Substitutions in a minibinder against a KfrB domain-containing protein

The target was a KfrB domain-containing protein from Pseudomonadota.

Target sequence: MRQHDNSQRSPSPTLAANGVPQSPLRQNAAEGHQLLVILNESRLVDTKTGGEWVSRHVGQRGGLPKGIYDLTGAARPALNATSQAYAGNVLHVSPSHVFQLTADQRGKATVVKHDRALFRHAGQDRTPAVGSQVAVVYERGQGRVQDQQHDRSR

Starting binder sequence: LPDFEGLSREEATEVFERLLDRIFEKYGDSFPYEVAVYYLERAQLALDNPAAMQAVAEELDRAYGQ

Folding the sequences together gives this model.
Amino acid sequence: MRQHDNSQRSPSPTLAANGVPQSPLRQNAAEGHQLLVILNESRLVDTKTGGEWVSRHVGQRGGLPKGIYDLTGAARPALNATSQAYAGNVLHVSPSHVFQLTADQRGKATVVKHDRALFRHAGQDRTPAVGSQVAVVYERGQGRVQDQQHDRSR
Amino acid sequence: LPDFEGLSREEATEVFERLLDRIFEKYGDSFPYEVAVYYLERAQLALDNPAAMQAVAEELDRAYGQ
Repeated sequence: MRQHDNSQRSPSPTLAANGVPQSPLRQNAAEGHQLLVILNESRLVDTKTGGEWVSRHVGQRGGLPKGIYDLTGAARPALNATSQAYAGNVLHVSPSHVFQLTADQRGKATVVKHDRALFRHAGQDRTPAVGSQVAVVYERGQGRVQDQQHDRSR
Repeated sequence: LPDFEGLSREEATEVFERLLDRIFEKYGDSFPYEVAVYYLERAQLALDNPAAMQAVAEELDRAYGQ
């Protein structure tokens, strides 16, 4: 059954029918908070709308690791460092940001959001595809994409 | 269901994902999205706590796994 065949404007119902237990993140989130859900070969964006969470399918998993990624709470690049590099796969692209899955020094996965304007080059929009590997370097708060000029087919 | 004690974060994640994969294979579209999301969120919150992770996985397995 399924009750998310209410496909239209209604919020989704629940595990025991209706008192969906939700994580504290979902319960406490502000209106408009967005989470990326990669599950069941799909990528969905769940948005808190009118006090409820509404899911929108945004694409196929594309080999990205399953999980729930906080888009609204994604880290901003460290702009106060002399130099900081970020490497990893693109998880999601919004009108304003490119969200990248990267690892901290302990190998723990983290999501960093880069201003989408960073990917304009010579007036051309070079926004990377979801799933592609990118490297971005910030020097004195100025970011640039390290284009390795390598074949993306691999 | 294996024991989560002693697993790295990566290993625990793989075990949990395989449980979810098995449930999706068994139920297909009958396994509700919101249920899957709820358990995945709980597992992610429990990554550094093997006893909590074990409890989440056992609860999910009991309800849908077998």

All structures and binding effects described here were computed, and none was measured.

The first variant put arginine in place of binder Tyr33 and isoleucine in place of Gln44, both on helix 2. Tyr33 had touched target Val37 and Leu44 and hydrogen-bonded to Asp46; Gln44 had lain against target Gly67 and Ile68, hydrogen-bonding to the latter's backbone. Predicted affinity decreased sharply. Arg33 formed a salt bridge with target Asp46, while Ile44 touched Ile68 but could not make the backbone bond, a possible cause of the loss.

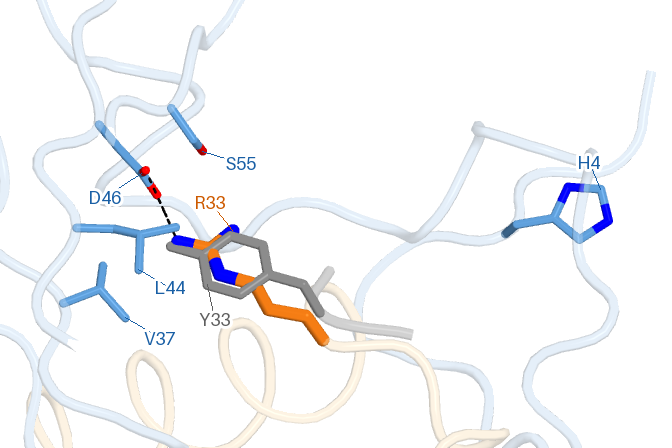
Arginine (orange) in place of binder Tyr33 (gray), with target residues including Val37, Leu44 and Asp46 in blue. The close-ups each come from a single predicted structure, whose polar contacts are dashed; the discussion ignores those that don't recur across predictions.

The starting design next received aspartate in place of Pro32, a loop residue without a steady target contact, and glutamate in place of Gln44, the partner of target Ile68. This was predicted to impair binding severely, and the binder could not be placed reliably. Glutamate lacks glutamine's amide hydrogen-bond donor, which may have mattered, as may the added negative charges.

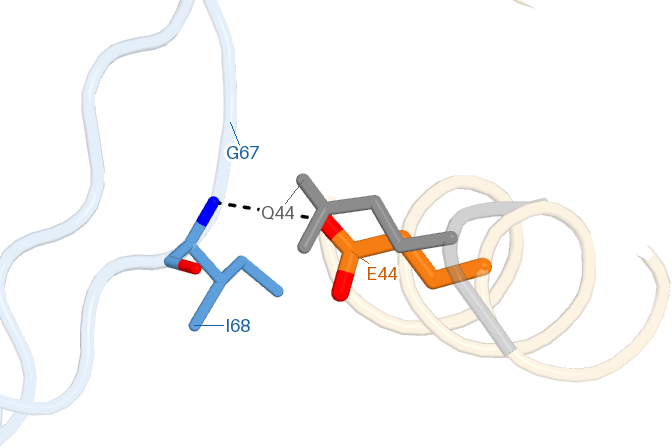
Glutamate in place of binder Gln44, with target Gly67 and Ile68.

Another variant had lysine in place of binder Glu17, which rested against target Lys66 from helix 1, and phenylalanine in place of Ala43, which made no lasting contact from helix 2. It outperformed the start in silico and became the current lead. Lys17 kept the packing and added a hydrogen bond to the Lys66 backbone, while Phe43 found no steady partner. The new bond may have helped, though neither substitution was tested alone.

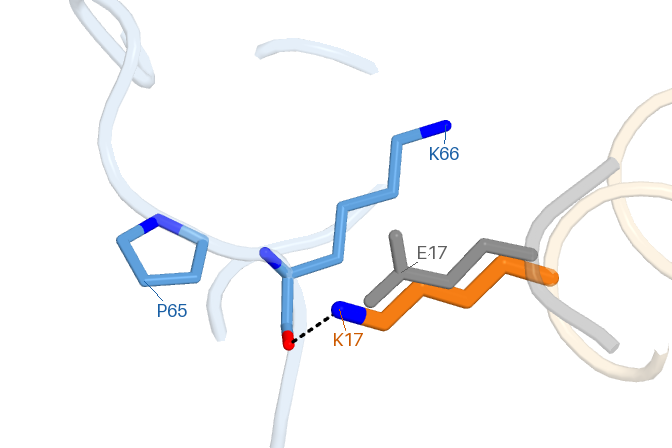
Lysine in place of binder Glu17, with target Pro65 and Lys66.

The current lead was given arginine in place of Tyr33, which contacted target Val37, Leu44 and Asp46, and leucine in place of Ala63, a helix 3 residue with no regular contact. Predicted affinity increased, and both substitutions were carried forward. Arg33 touched only target Leu44 and Leu63 gained no partner, so the contacts did not explain the gain. The result did suggest that Ile44 had been the costlier part of the first variant.

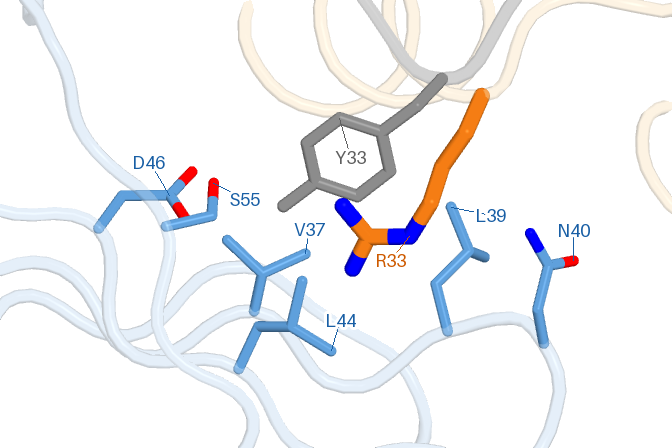
Arginine in place of binder Tyr33, with target Val37, Leu39, Asn40, Leu44 and Asp46.

Glutamine in place of binder Glu10, which grazed target Gly107 from helix 1, was paired with arginine in place of Gln44, still bonded to the target's Ile68 backbone. The variant underperformed the current lead by a wide margin in silico, and no dependable complex emerged. Arginine may have been too long for the space beside that backbone.

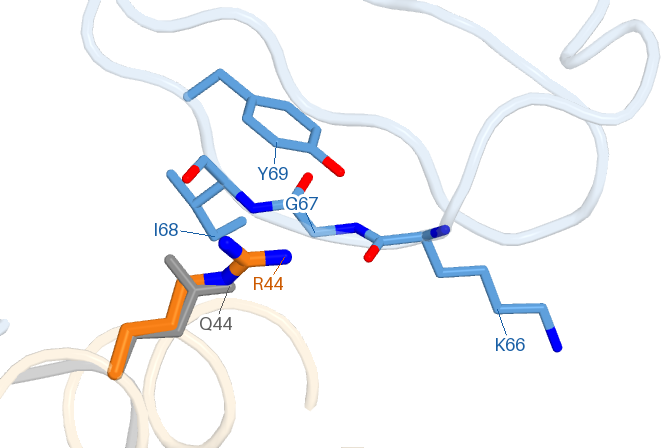
Arginine in place of binder Gln44, overlaid on the earlier design's pose, with target Lys66, Gly67, Ile68 and Tyr69.

On binder helix 1, glutamate went in place of Lys17, which bonded to the target's Lys66 backbone, and leucine in place of Phe24, which covered target Leu39 and Asn40. Predicted affinity was essentially unchanged, and the current lead was kept. Both new residues only brushed those partners, while binder Gln44 gained contact with target Gly67. Neither the Lys17 bond nor the Phe24 ring therefore seemed indispensable.

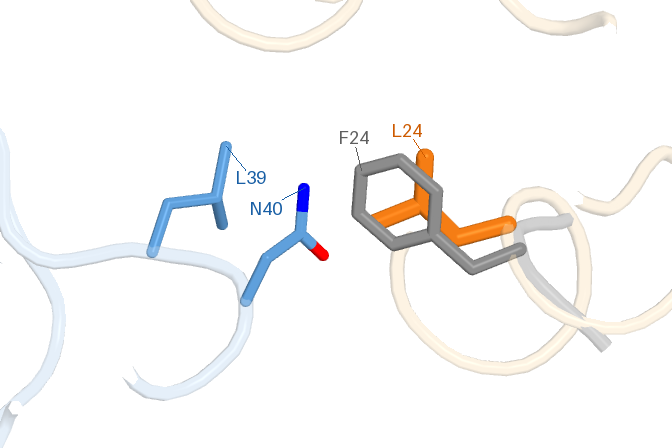
Leucine in place of binder Phe24, with target Leu39 and Asn40.

The next variant carried glutamate in place of binder Arg33, which touched target Leu44, and threonine in place of Tyr64, which met target Leu15 from helix 3. A large decrease in predicted affinity followed. Glu33 hydrogen-bonded to target Asn40, which binder Phe24 no longer touched. Thr64 made no steady contact, although binder Leu63 now reached Leu15. Losing the aromatic ring or bringing a negative charge near target Asp46 could have been responsible.

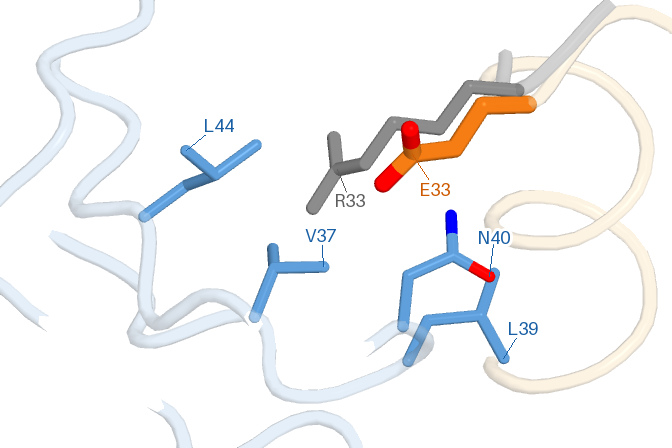
Glutamate in place of binder Arg33, with target Val37, Leu39, Asn40 and Leu44.

Isoleucine was tried in place of binder Pro32, which in the current lead touched target Leu15, along with aspartate in place of Leu40, which sat against target Gly67 and Ile68 from helix 2. The pair was predicted to impair binding greatly, and the binder's position became uncertain. Burying a carboxylate against that nonpolar patch would probably be costly, and removing proline may also have loosened the loop.

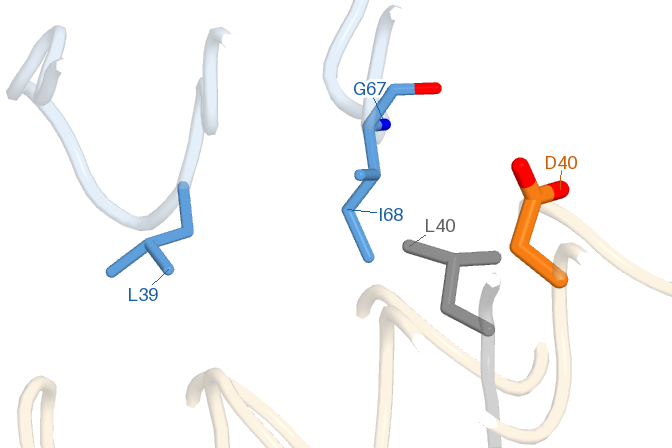
Aspartate in place of binder Leu40, with target Leu39, Gly67 and Ile68.

Tyrosine in place of binder Arg33, the neighbor of target Leu44, was combined with serine in place of binder Gln44, the partner of target Ile68. Predicted affinity decreased steeply. Tyr33 regained target Val37 and the Asp46 bond, but Ser44 held no contact, the binder shifted, and its Tyr38 left target Gln22 and Ser23. Serine was probably too short to reach the Ile68 backbone.

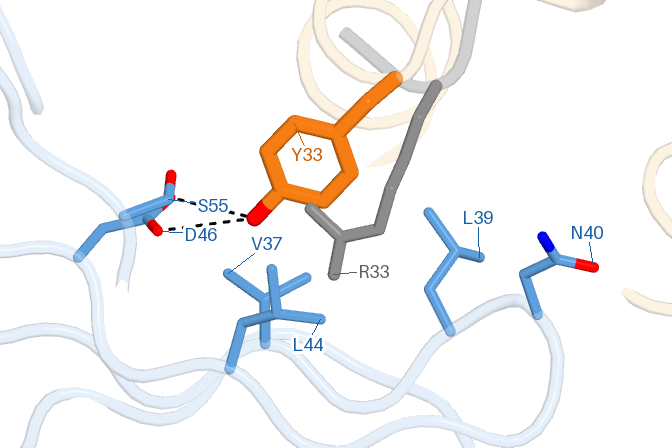
Tyrosine in place of binder Arg33, with target Val37, Leu44 and Asp46.

A related variant again had tyrosine in place of binder Arg33, beside target Leu44, now with tryptophan in place of binder Gln44, beside target Ile68. It underperformed heavily in silico. Tyr33 touched target Val37, Leu39 and Leu44 and bonded to Asp46, while Trp44 lay against target Leu25 and Ile68 without the backbone bond. Extra nonpolar contact apparently could not replace glutamine's fit, though Tyr33 may have shared the cost.

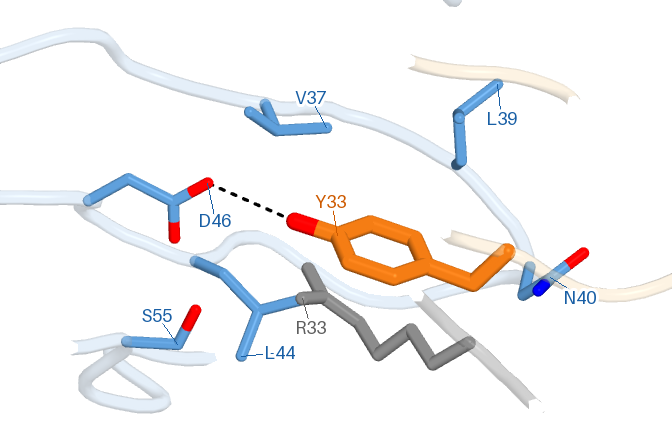
Tyrosine in place of binder Arg33, with target Val37, Leu39, Leu44 and Asp46.

Glutamine then went in place of binder Arg33, which touched target Leu44, and tyrosine in place of binder Leu40, which touched target Gly67 and Ile68. This variant was predicted to improve binding and became the current lead. Gln33 kept the Leu44 contact and hydrogen-bonded to target Asn40, and Tyr40 extended its reach to target Leu39. The binder's Val37 settled against the target's Val37 and Ile68, and binder Arg9 no longer sat near the like charge of target Lys108. Binder Gln44 lost its hold on Ile68, so broader packing may have compensated for that bond.

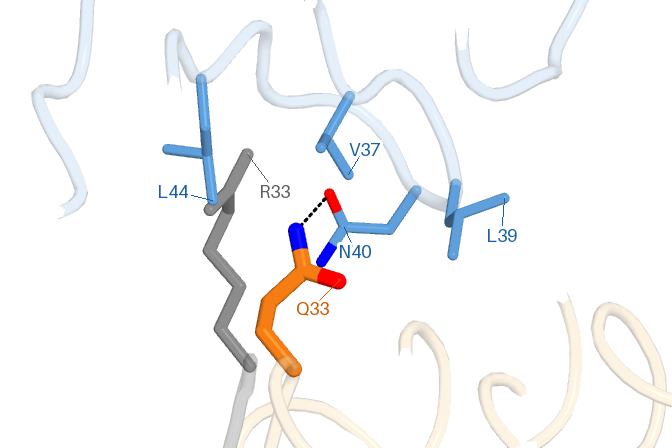
Glutamine in place of binder Arg33, with target Val37, Leu39, Asn40 and Leu44.

The same binder positions next took phenylalanine in place of Gln33, which engaged target Asn40 and Leu44, and isoleucine in place of Tyr40, which spanned target Leu39, Gly67 and Ile68. Predicted affinity decreased greatly. Phe33 packed broadly but made no hydrogen bond, and Ile40 missed Gly67. The binder moved, restoring its Gln44 bond but separating its Lys17 and Asp21 from target Lys66. The replaced pair may have helped set the binder's orientation.

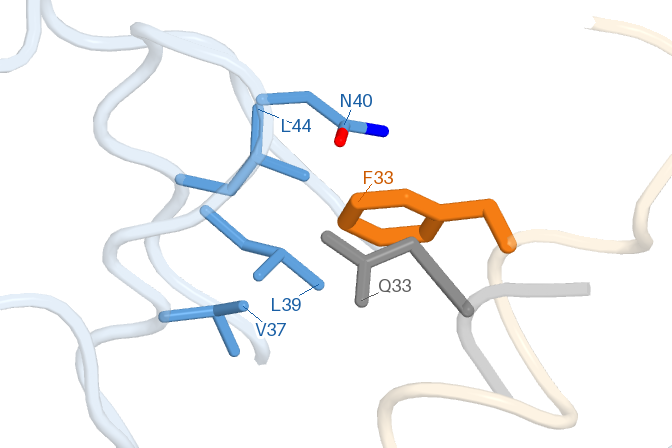
Phenylalanine in place of binder Gln33, with target Val37, Leu39, Asn40 and Leu44.

Leucine in place of binder Tyr40, over target Leu39, Gly67 and Ile68, came with glutamate in place of Leu45, which touched target Pro24 from helix 2. In silico, the variant strongly underperformed the current lead. Leu40 fell short of Leu39, and Glu45 hydrogen-bonded to the target's Leu25 backbone. In the shifted complex, binder Gln33 lost target Leu44 and the two Val37 residues parted. The new bond seemingly did not repay the lost nonpolar packing.

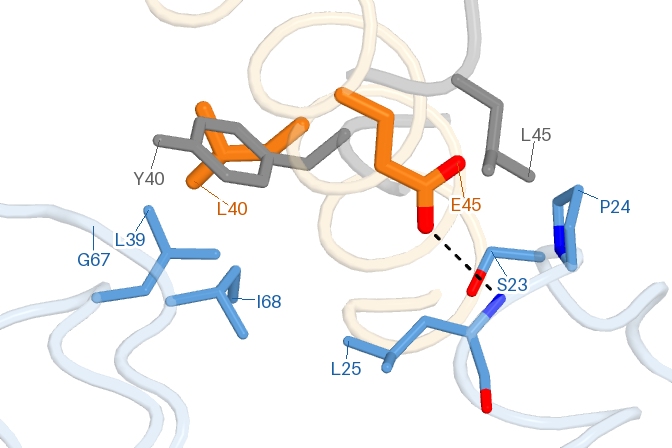
Leucine in place of binder Tyr40 and glutamate in place of Leu45, with target Pro24, Leu25, Leu39, Gly67 and Ile68.

Leucine was also tried in place of both binder Glu34, which touched target Val20 from helix 2, and Tyr40, on its patch around target Ile68. This was predicted to impair binding substantially. Leu34 kept the Val20 contact, but Leu40 again missed target Leu39, and the binder shifted, losing packing on target Val37, Asn40 and Leu44. The recurring pattern pointed to the loss of Tyr40, although that change was never isolated.

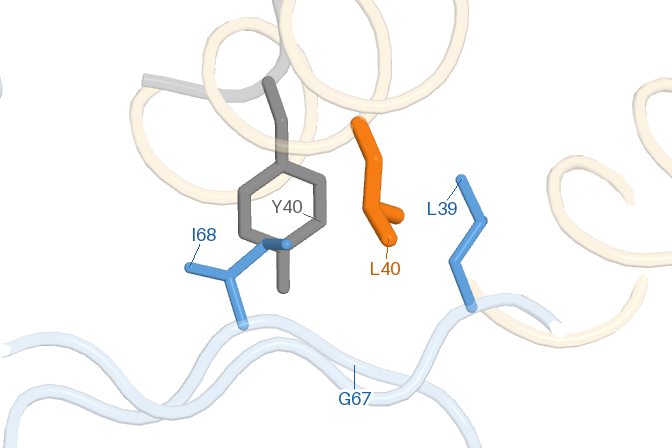
Leucine in place of binder Tyr40, with target Leu39, Gly67 and Ile68.

Another variant put leucine in place of binder Asp21, salt-bridged to target Lys66 from helix 1, and tryptophan in place of binder Val37, which met target Val37 and Ile68 from helix 2. Predicted affinity decreased sharply, and no reliable binding arrangement was found. Leucine could not keep the salt bridge, and tryptophan was plausibly too bulky for valine's site.

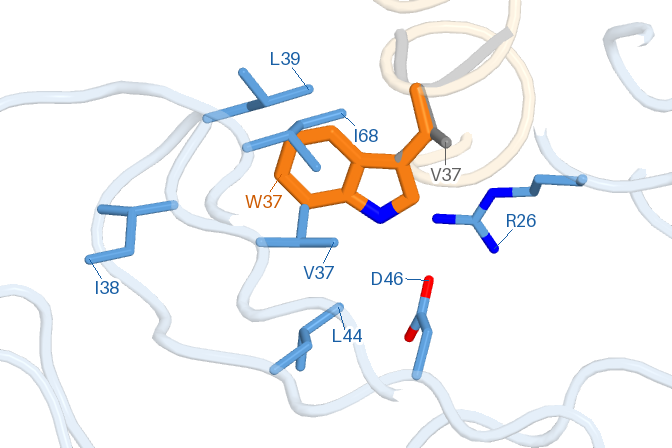
Tryptophan in place of binder Val37, overlaid on the earlier design's pose, with target Arg26, Val37, Leu39 and Ile68.

Tryptophan in place of binder Tyr27, which leaned on target Pro13 from helix 1, accompanied glutamine in place of Glu41 on helix 2. That glutamate had hydrogen-bonded to target Ser23, touched Ile68 and formed a salt bridge with Arg26. The variant underperformed in silico. Trp27 kept the Pro13 contact, and Gln41 kept the hydrogen bond and packing while adding target Leu25, leaving the missing salt bridge as the likeliest reason.

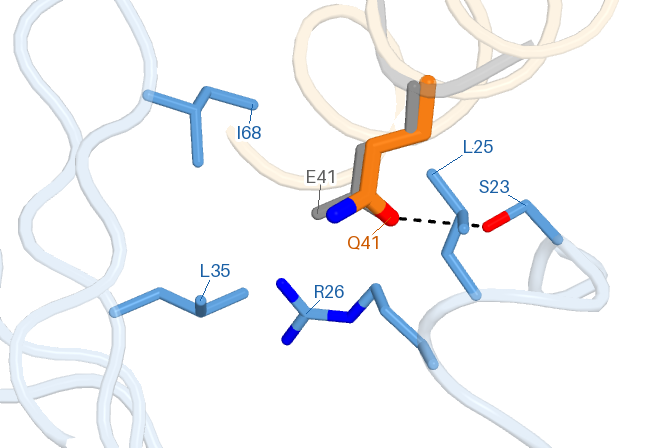
Glutamine in place of binder Glu41, with target Ser23, Leu25, Arg26 and Ile68.

Binder helix 1 received serine in place of Leu20, which only skimmed target Leu39, and glutamine in place of Tyr27, the partner of target Pro13. The substitutions were predicted to impair binding severely. Neither new residue held a contact, and the binder shifted, its Phe24 leaving target Leu39 and Asn40. The original, more hydrophobic side chains may have supported the helix's position.

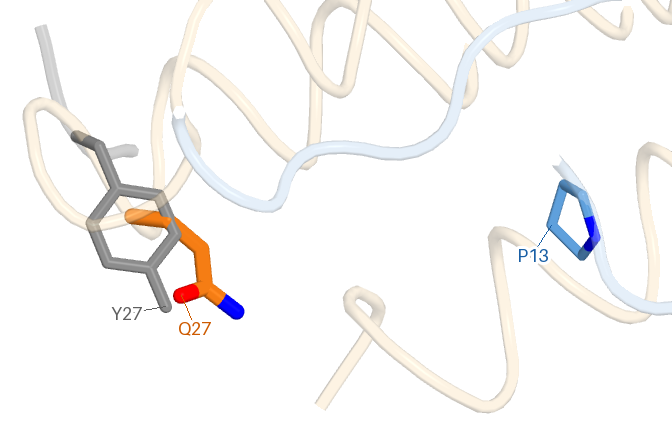
Glutamine in place of binder Tyr27, with target Pro13.

Valine went in place of binder Tyr38, which lay along target Val20, Pro21 and Gln22 from helix 2, and asparagine in place of binder Leu63, which had no steady target partner. Predicted affinity decreased by a large margin, and the complex could not be modelled with confidence. Valine probably could not cover the target loop as the ring had, though asparagine may also have weakened helix 3.

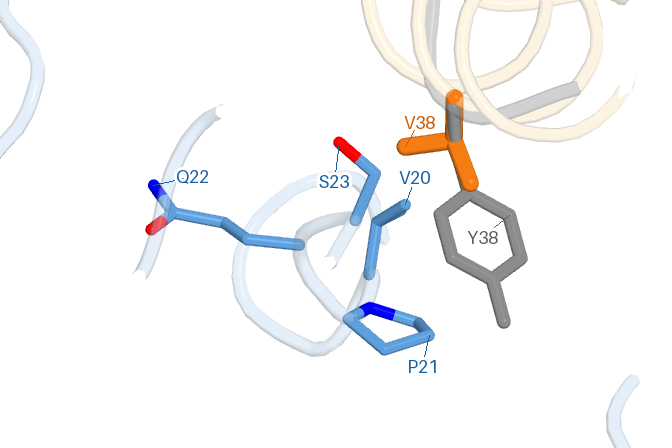
Valine in place of binder Tyr38, overlaid on the earlier design's pose, with target Val20, Pro21, Gln22 and Ser23.

The best design overall was the variant that introduced Gln33 and Tyr40, which also carried Lys17, Phe43 and Leu63. It far outperformed the starting design in silico, and its interface was predicted with confidence.

Final binder sequence: LPDFEGLSREEATEVFKRLLDRIFEKYGDSFPQEVAVYYYERFQLALDNPAAMQAVAEELDRLYGQ

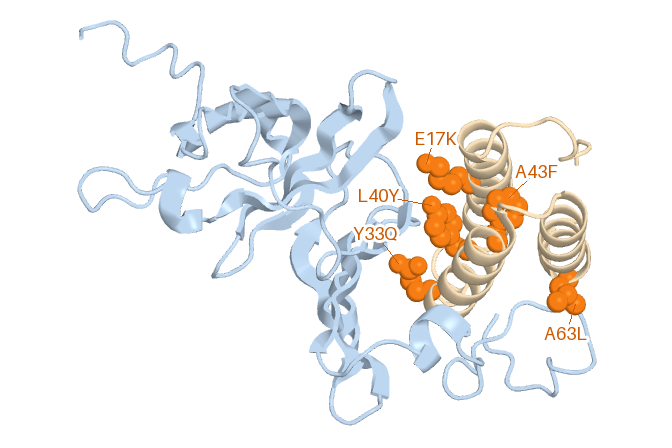
The final complex, with the target in pale blue, the binder in pale orange and side chains that differ from the start as orange spheres.

The predictions favored an interface centered on binder helix 2, although paired substitutions left each position's role an inference. The preferred binder had tyrosine at 40 across target Leu39, Gly67 and Ile68, a compact nonpolar residue at 37, an aromatic ring at 38 along the target's Val20 to Gln22 loop, and leucine at 45 against target Pro24. Around this core were glutamate at 41 for target Arg26 and Ser23, and glutamine at 33 for target Asn40. Helix 1 supplied aspartate at 21 for target Lys66 and an aromatic residue at 27 for target Pro13, while positions 17 and 24 appeared more tolerant.

The predictions also favored keeping glutamine at binder position 44, although its replacements were all tried before Tyr40 arrived and the Ile68 bond lapsed. They disfavored variants with a charged or smaller aliphatic residue at 40, bulk at 37, an acid at 33 or 45, either salt bridge removed, or smaller side chains in place of the tyrosines at 27, 38 and 64.